# Editing a minibinder against Immunity protein 10

The starting design is a 70-residue minibinder that rests two helices against Immunity protein 10 from Comamonadaceae.

Target sequence: MRTQPNLTTRVLHAQCSASAYDACYEMAFVYCQDPAQRYCFSLTRYPERDEMELMVSDQVLTQVNDLDLSLDGSVLTARLDAGVADQLDGTGQYVIHLEASDEELQQLVLALEKIFEGKQGFKQVL

Starting design: SEKERLRREGREVFRRLGREADDRAEALDARLLAAGVSAAERRRIVLDFRAPNWLKLYPAIREFNELIDQ

This is the structural model for those sequences.
Amino acid sequence: MRTQPNLTTRVLHAQCSASAYDACYEMAFVYCQDPAQRYCFSLTRYPERDEMELMVSDQVLTQVNDLDLSLDGSVLTARLDAGVADQLDGTGQYVIHLEASDEELQQLVLALEKIFEGKQGFKQVL
Amino acid sequence: SEKERLRREGREVFRRLGREADDRAEALDARLLAAGVSAAERRRIVLDFRAPNWLKLYPAIREFNELIDQ
């Protein structure tokens, strides 16, 4: 299934916080913040649910069953179907340059593996 | 429709809360800078301040939308 090519791309330079399980909210999460642009990109998933939730600035949230997401070194790329982008702020692709330690990248991968458990959308480029 | 109006109004409230949190995070960064905290430490402290304020909006927005749909 192909994404429409005329969606916008947003390039972020961000730090991340990620956990395969946050005891406070009882969910897996990835949170990326670019303070220069005042923009956040985040994904969550409850252990008991099939859908994940995507929230971006300005606090626009939607549910998706899967998402095209790749991690290449410290660059996280997300591509959204046009319908998902329209439910948010219209951004169709995110290219996120992460400022992260090796430990933070490891936590990010563990979180993403949990969020995408049973799904095909996440790929780690090695 | 009334549901569409309430959704729009709710989104404006959540947008304002997010802007206020961003403003507080920037004020925190400025105070840390004035106190001589390194850029790397300031970024971590600000991230740790912002992340919980962001993540708690997931259940809040979900609950709001459920109330509208009733």
């Amino acid at each position: 299934m192909r994404t429409q090519p005329n969606l916008t791309t947003r390039v972020l330079h961000a730090q991340c916080s990620a956990s395969a399980y946050d005891a406070c909210y009882e969910m897996a999460f990835v949170y990326c913040q670019d303070p220069a642009q005042r923009y956040c990109f985040s994904l969550t998933r409850y252990p008991e649910r099939d859908e994940m939730e995507l929230m971006v600035s300005d606090q626009v949230l939607t549910q998706v069953n899967d998402l095209d997401l790749s991690l290449d070194g410290s660059v996280l790329t997300a591509r959204l179907d046009a319908g998902v982008a329209d439910q948010l702020d219209g951004t169709g692709q995110y290219v996120i340059h992460l400022e992260a330690s090796d430990e933070e990248l490891q936590q990010l991968v563990l979180a993403l593996e949990k969020i995408f458990e049973g799904k095909q959308g996440f790929k780690q480029v090695l | 429709s009334e549901k569409e109006r309430l959704r729009r109004e709710g989104r404006e409230v959540f947008r304002r809360l997010g802007r206020e949190a961003d403003d507080r995070a920037e004020a925190l960064d400025a105070r840390l800078l004035a106190a001589g905290v390194s850029a790397a430490e300031r970024r971590r402290i600000v991230l740790d301040f912002r992340a919980p304020n962001w993540l708690k909006l997931y259940p809040a927005i979900r609950e709001f939308n459920e109330l509208i749909d009733q």

Binder helix 2 lies across the target's strands, where its W54 and Y58 both hydrogen-bond to target S42. On helix 1, binder D23 and E26 form salt bridges with target R38. All structures and binding outcomes here are computed, not measured.

Each mutant is made from the working design, the best so far, and compared with it. Edits always refer to binder residues.

## 1. Mutant I61V

Is I61V a help, a hindrance, or neither for binding the target?

Result: A predicted help. On helix 2, isoleucine touches target L61, while the smaller valine touches both target M55 and L61. Binder F14 also meets target Q59, and binder N65 hydrogen-bonds to the target L61 backbone, suggesting that less bulk lets the helices settle closer. I61V joins the working design.

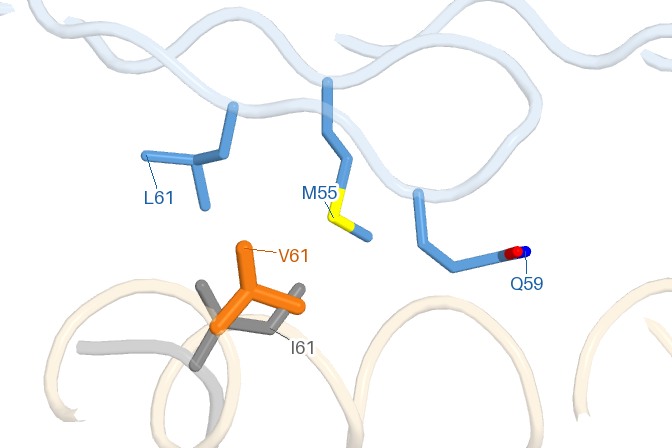
I61V, with the old side chain in gray, the new one in orange, and target M55, Q59 and L61 in blue. In every panel, a dashed line is a polar contact in that particular model; a bond that most other predictions lack is treated as absent in the text.

## 2. Mutant R50Y, A51V

Would R50Y with A51V count as affinity-maturing?

Result: No, predicted affinity erodes. On helix 2, tyrosine rests against target Y31 and Q33, which arginine only grazes, and valine adds target F29 to alanine's contact with Y31. However, binder V61 loses target M55, and binder N65 loses its hydrogen bond. Neither edit is kept.

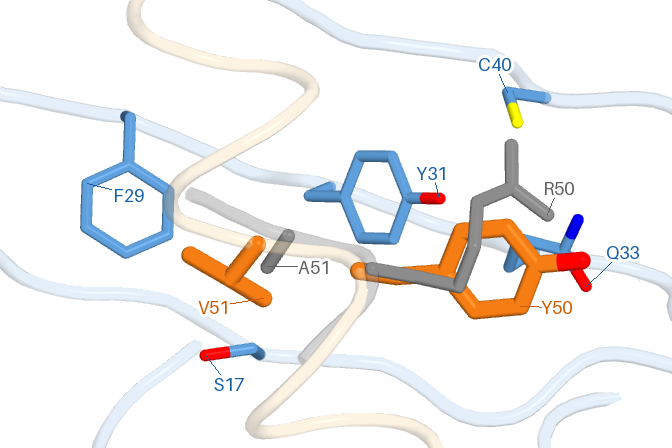
R50Y and A51V with target S17, F29, Y31, Q33 and C40.

## 3. Mutant R43Y, K56I

Rate R43Y with K56I: helps, hurts, or neutral?

Result: Hurts badly, the model predicts. Binder R43 touches target Q15 and pairs with target E99, while binder K56 brushes target Y25. These helix 2 edits remove positive charge, but the mutant cannot be placed reliably, so its contacts and each edit's share are unknown.

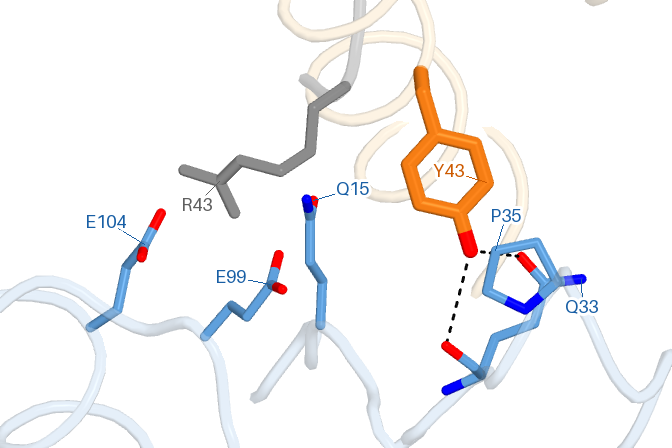
R43Y with target Q15, E99 and E104.

## 4. Mutant D22Q

What is your verdict on D22Q: help, hindrance, or neither?

Result: A large predicted hindrance. On helix 1, the aspartate sits against target R38. Neutral glutamine may weaken the attraction to that arginine, though the model finds no dependable arrangement in which to check this.

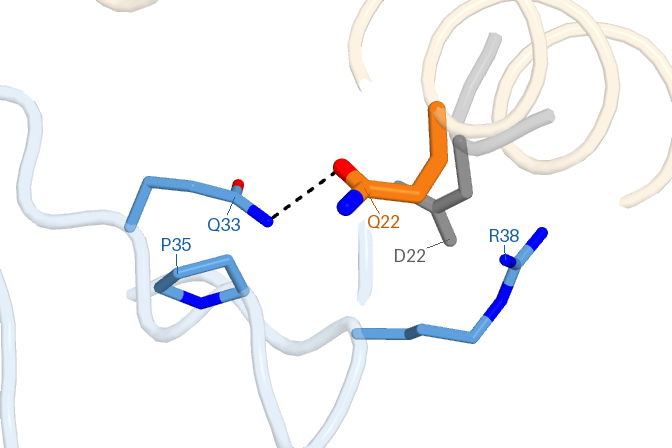
D22Q with target Q33, P35 and R38.

## 5. Mutant A51F, Y58H

Do A51F and Y58H together mature affinity?

Result: No, modelled affinity falls steeply. Binder A51 touches target Y31, and binder Y58 hydrogen-bonds to target S42 and the M55 backbone. Phenylalanine may crowd its site, or the shorter histidine may miss those bonds. The mutant's placement is too uncertain to tell.

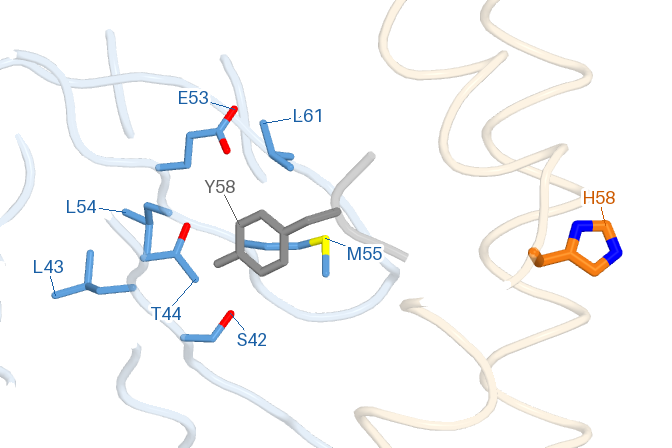
Y58H, overlaid on the earlier design's pose, with target S42, T44, E53, M55 and L61.

## 6. Mutant R50Y

Does R50Y alone help, hurt, or make no difference?

Result: It greatly hurts predicted binding. Arginine only skims target Y31, Q33 and C40, yet with tyrosine the model settles on no trustworthy complex. Such light contacts do not explain the loss.

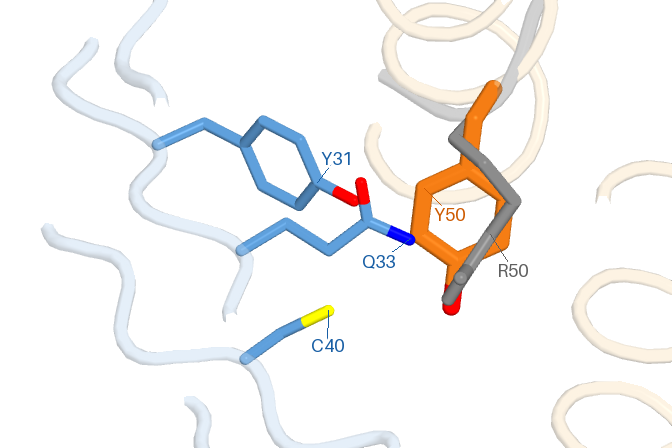
R50Y with target Y31, Q33 and C40.

## 7. Mutant K56L

Would you call K56L a help, a hindrance, or neither?

Result: A severe hindrance in the model. Leucine lies against target Y25, which lysine hardly reaches. Leucine normally suits an aromatic ring, so this contact leaves the drop unexplained.

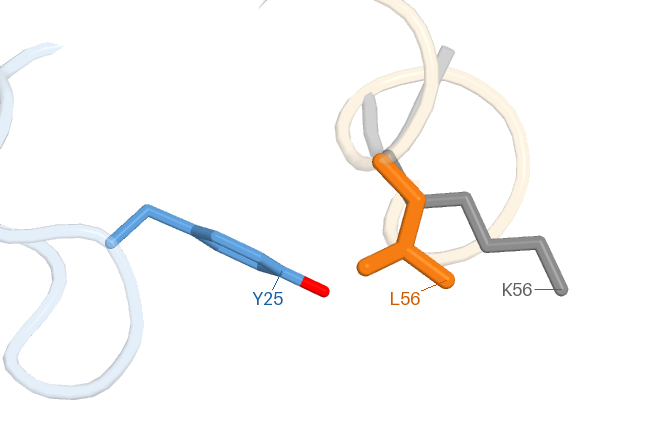
K56L with target Y25.

## 8. Mutant R19E

Is R19E an affinity-maturing edit?

Result: No, expected affinity erodes sharply. Either side chain at this helix 1 position just grazes target R38. Elsewhere, binder R50 gains a salt bridge to target D58, but binder R15 loses contact with that aspartate and binder D22 comes close to it. Reversing the charge may shift the binder and bring like charges together.

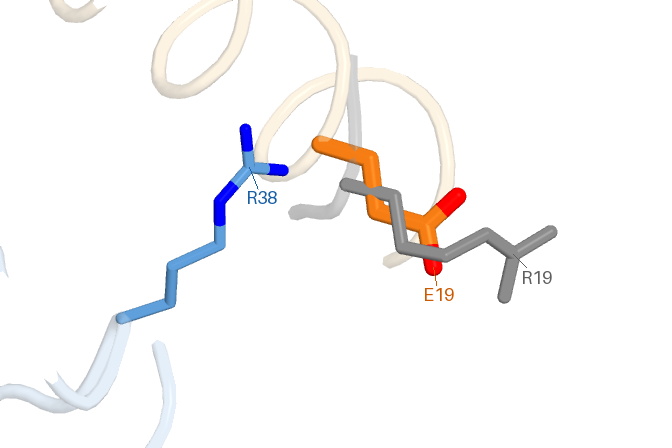
R19E with target R38.

## 9. Mutant P52S

How does P52S rate: helpful, harmful, or neutral?

Result: About neutral, as computed. On helix 2, proline's backbone hydrogen-bonds to target Y25, whereas serine makes no lasting contact. Binder W54 gains target F29 and T44 but loses target C40 and its bond to S42. Gains and losses may cancel, and the working design still carries only I61V.

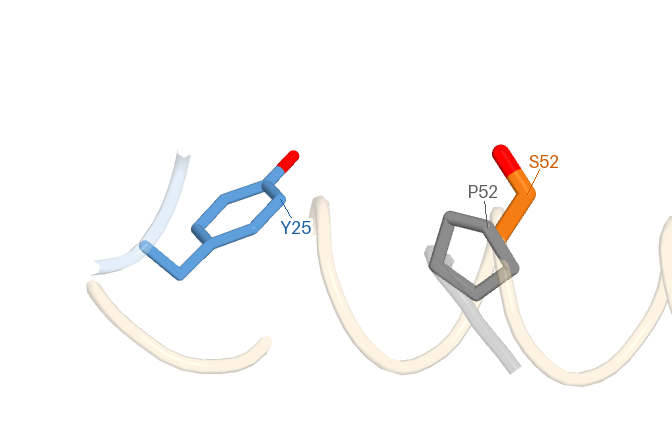
P52S with target Y25.

## 10. Mutant R8A, A51V

Are R8A and A51V together a help, a hindrance, or neither?

Result: A help, by prediction. Position 8 on helix 1 has no stable target contact before or after. Valine at 51 spans target F29 and Y31, where alanine reaches only Y31, and binder R43 moves its salt bridge from target E99 to E104. Better aromatic coverage is a plausible cause, though R8A may contribute. Both edits join the working design.

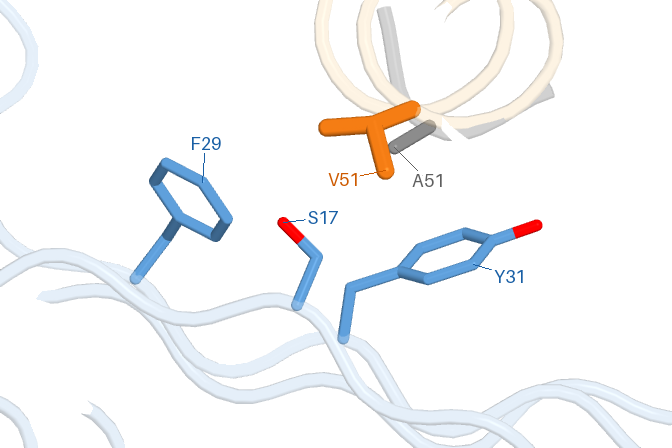
A51V with target S17, F29 and Y31.

## 11. Mutant V51I, R62Q

Would V51I with R62Q mature affinity?

Result: No, computed affinity declines. Isoleucine keeps valine's contacts with target F29 and Y31 and adds S17. Further along helix 2, glutamine replaces arginine's salt bridge to target E53 with a hydrogen bond. The lost charge pair may outweigh the added contact, but neither edit is tested alone.

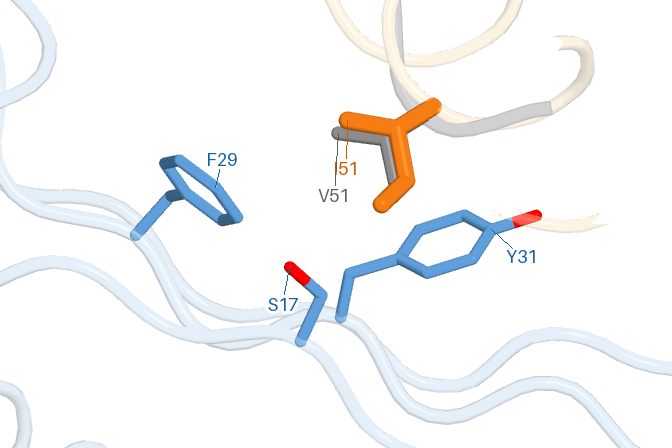
V51I with target S17, F29 and Y31.

## 12. Mutant D22Q, Y58R

Rate D22Q with Y58R: helps, hurts, or neutral?

Result: Hurts heavily in the prediction. Glutamine, like aspartate, touches target R38. Arginine at 58 pairs with target E53 and bonds to target Y46, but gives up tyrosine's hydrogen bonds to target S42 and M55. That trade may be costly, although D22Q is already damaging alone in mutant 4.

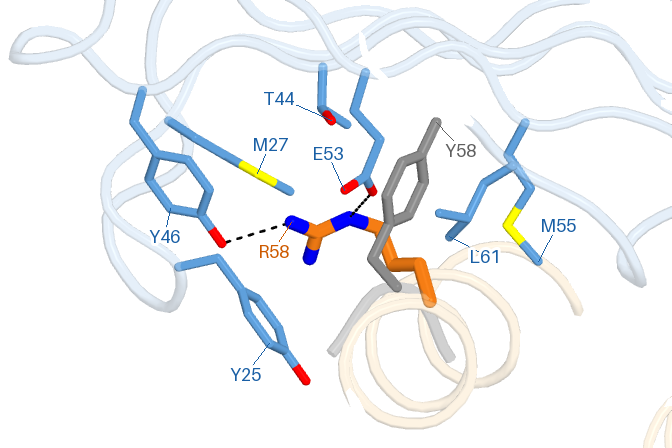
Y58R with target M27, T44, Y46, E53 and M55.

## 13. Mutant D22Q, L47F

What is your verdict on D22Q with L47F: help, hindrance, or neither?

Result: A predicted hindrance. On helix 2, phenylalanine keeps leucine's contacts with target Q15 and Y31 and adds C16 and S17, while binder V51 loses target F29. Position 22 still meets target R38 but lacks its charge, a possible source of the decline.

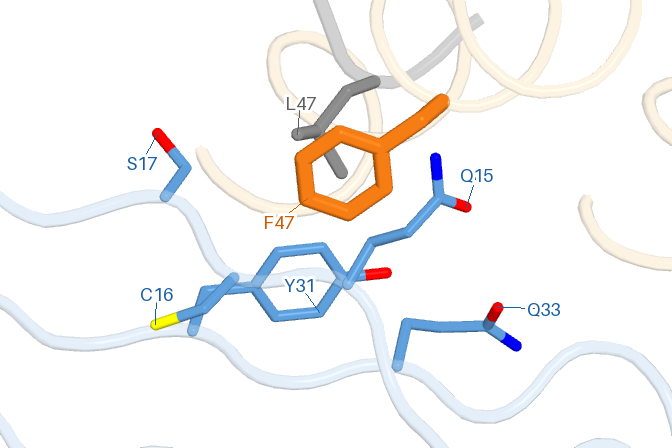
L47F with target Q15, C16, S17, Y31 and Q33.

## 14. Mutant R50Y

With binder A8 and V51 in place, is R50Y affinity-maturing?

Result: No, predicted affinity drops a long way. Arginine and tyrosine both lie against target Y31 and Q33. Binder W54 loses target C40, and binder R43 loses its hydrogen bond to the target E99 backbone. The rigid, uncharged ring may disturb the wider fit.

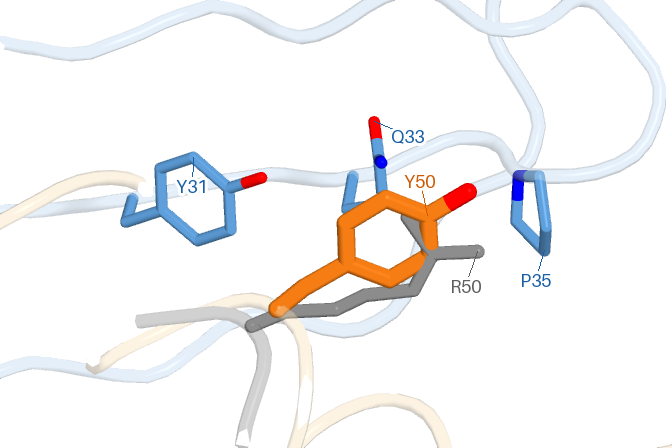
R50Y with target Y31, Q33 and P35.

## 15. Mutant R19N, R50Y

Do R19N and R50Y together help, hurt, or leave binding unchanged?

Result: They hurt modelled binding severely. Asparagine at 19, like arginine, scarcely reaches target R38. Tyrosine at 50 adds target P35 to Y31 and Q33, while binder V51 loses target F29. R50Y alone fares very poorly too, so the effect of R19N is unclear.

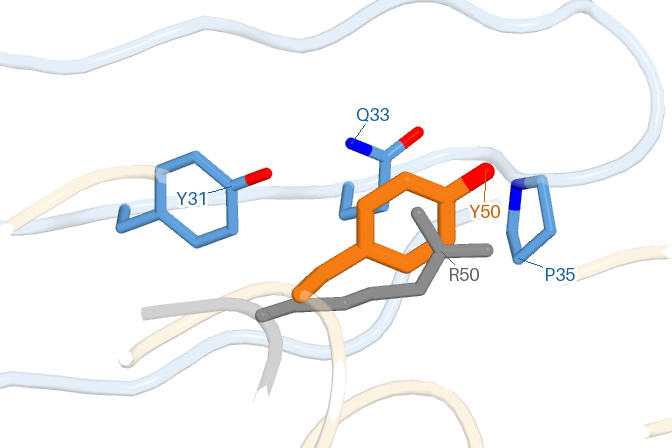
R50Y shown with target Y31, Q33 and P35.

## 16. Mutant L47F

Is L47F by itself a help, a hindrance, or neither?

Result: Neither, really, in the model. The ring reaches beyond leucine's contacts to target C16 and S17, while binder R43 swaps its salt bridge from target E104 to E99. The even outcome points to D22Q as the liability in mutant 13. L47F is not kept.

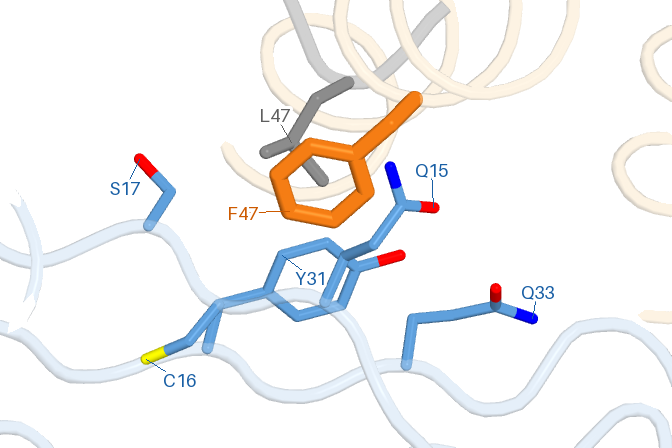
L47F shown with target Q15, C16, S17, Y31 and Q33.

## What this target wants from a binder

The best design overall is mutant 10, carrying R8A, A51V and I61V. It is predicted to bind far better than the starting design, with a confidently modelled interface.

Final design: SEKERLRAEGREVFRRLGREADDRAEALDARLLAAGVSAAERRRIVLDFRVPNWLKLYPAVREFNELIDQ

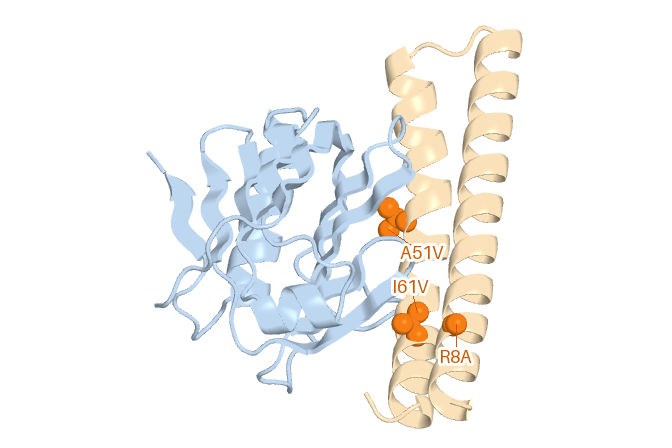
The final complex, with the target in pale blue, the binder in pale orange, and side chains that differ from the start as orange spheres.

The predictions favor an aromatic and hydrophobic core on helix 2. Binder W54 and Y58 hydrogen-bond to target S42 and flank target M55, while binder L55 covers target Y25, M27 and F29. Around this core they favor compact side chains: valine at binder 61, against target M55, Q59 and L61, and probably valine at binder 51, against target F29 and Y31. Binder position 47 accepts leucine or phenylalanine.

At the edges, the predictions favor complementary charges. Acidic binder D22, D23 and E26 surround target R38, and binder R15, R43 and R62 pair with target D58, E104 and E53, respectively.

The edits to avoid are D22Q, R19E, R50Y and K56L, each strongly disfavored alone. Replacing binder Y58 or R43 also looks risky, though those edits are tried only alongside others. In these predictions, a charged residue with little contact can still matter, and extra contact does not guarantee better binding.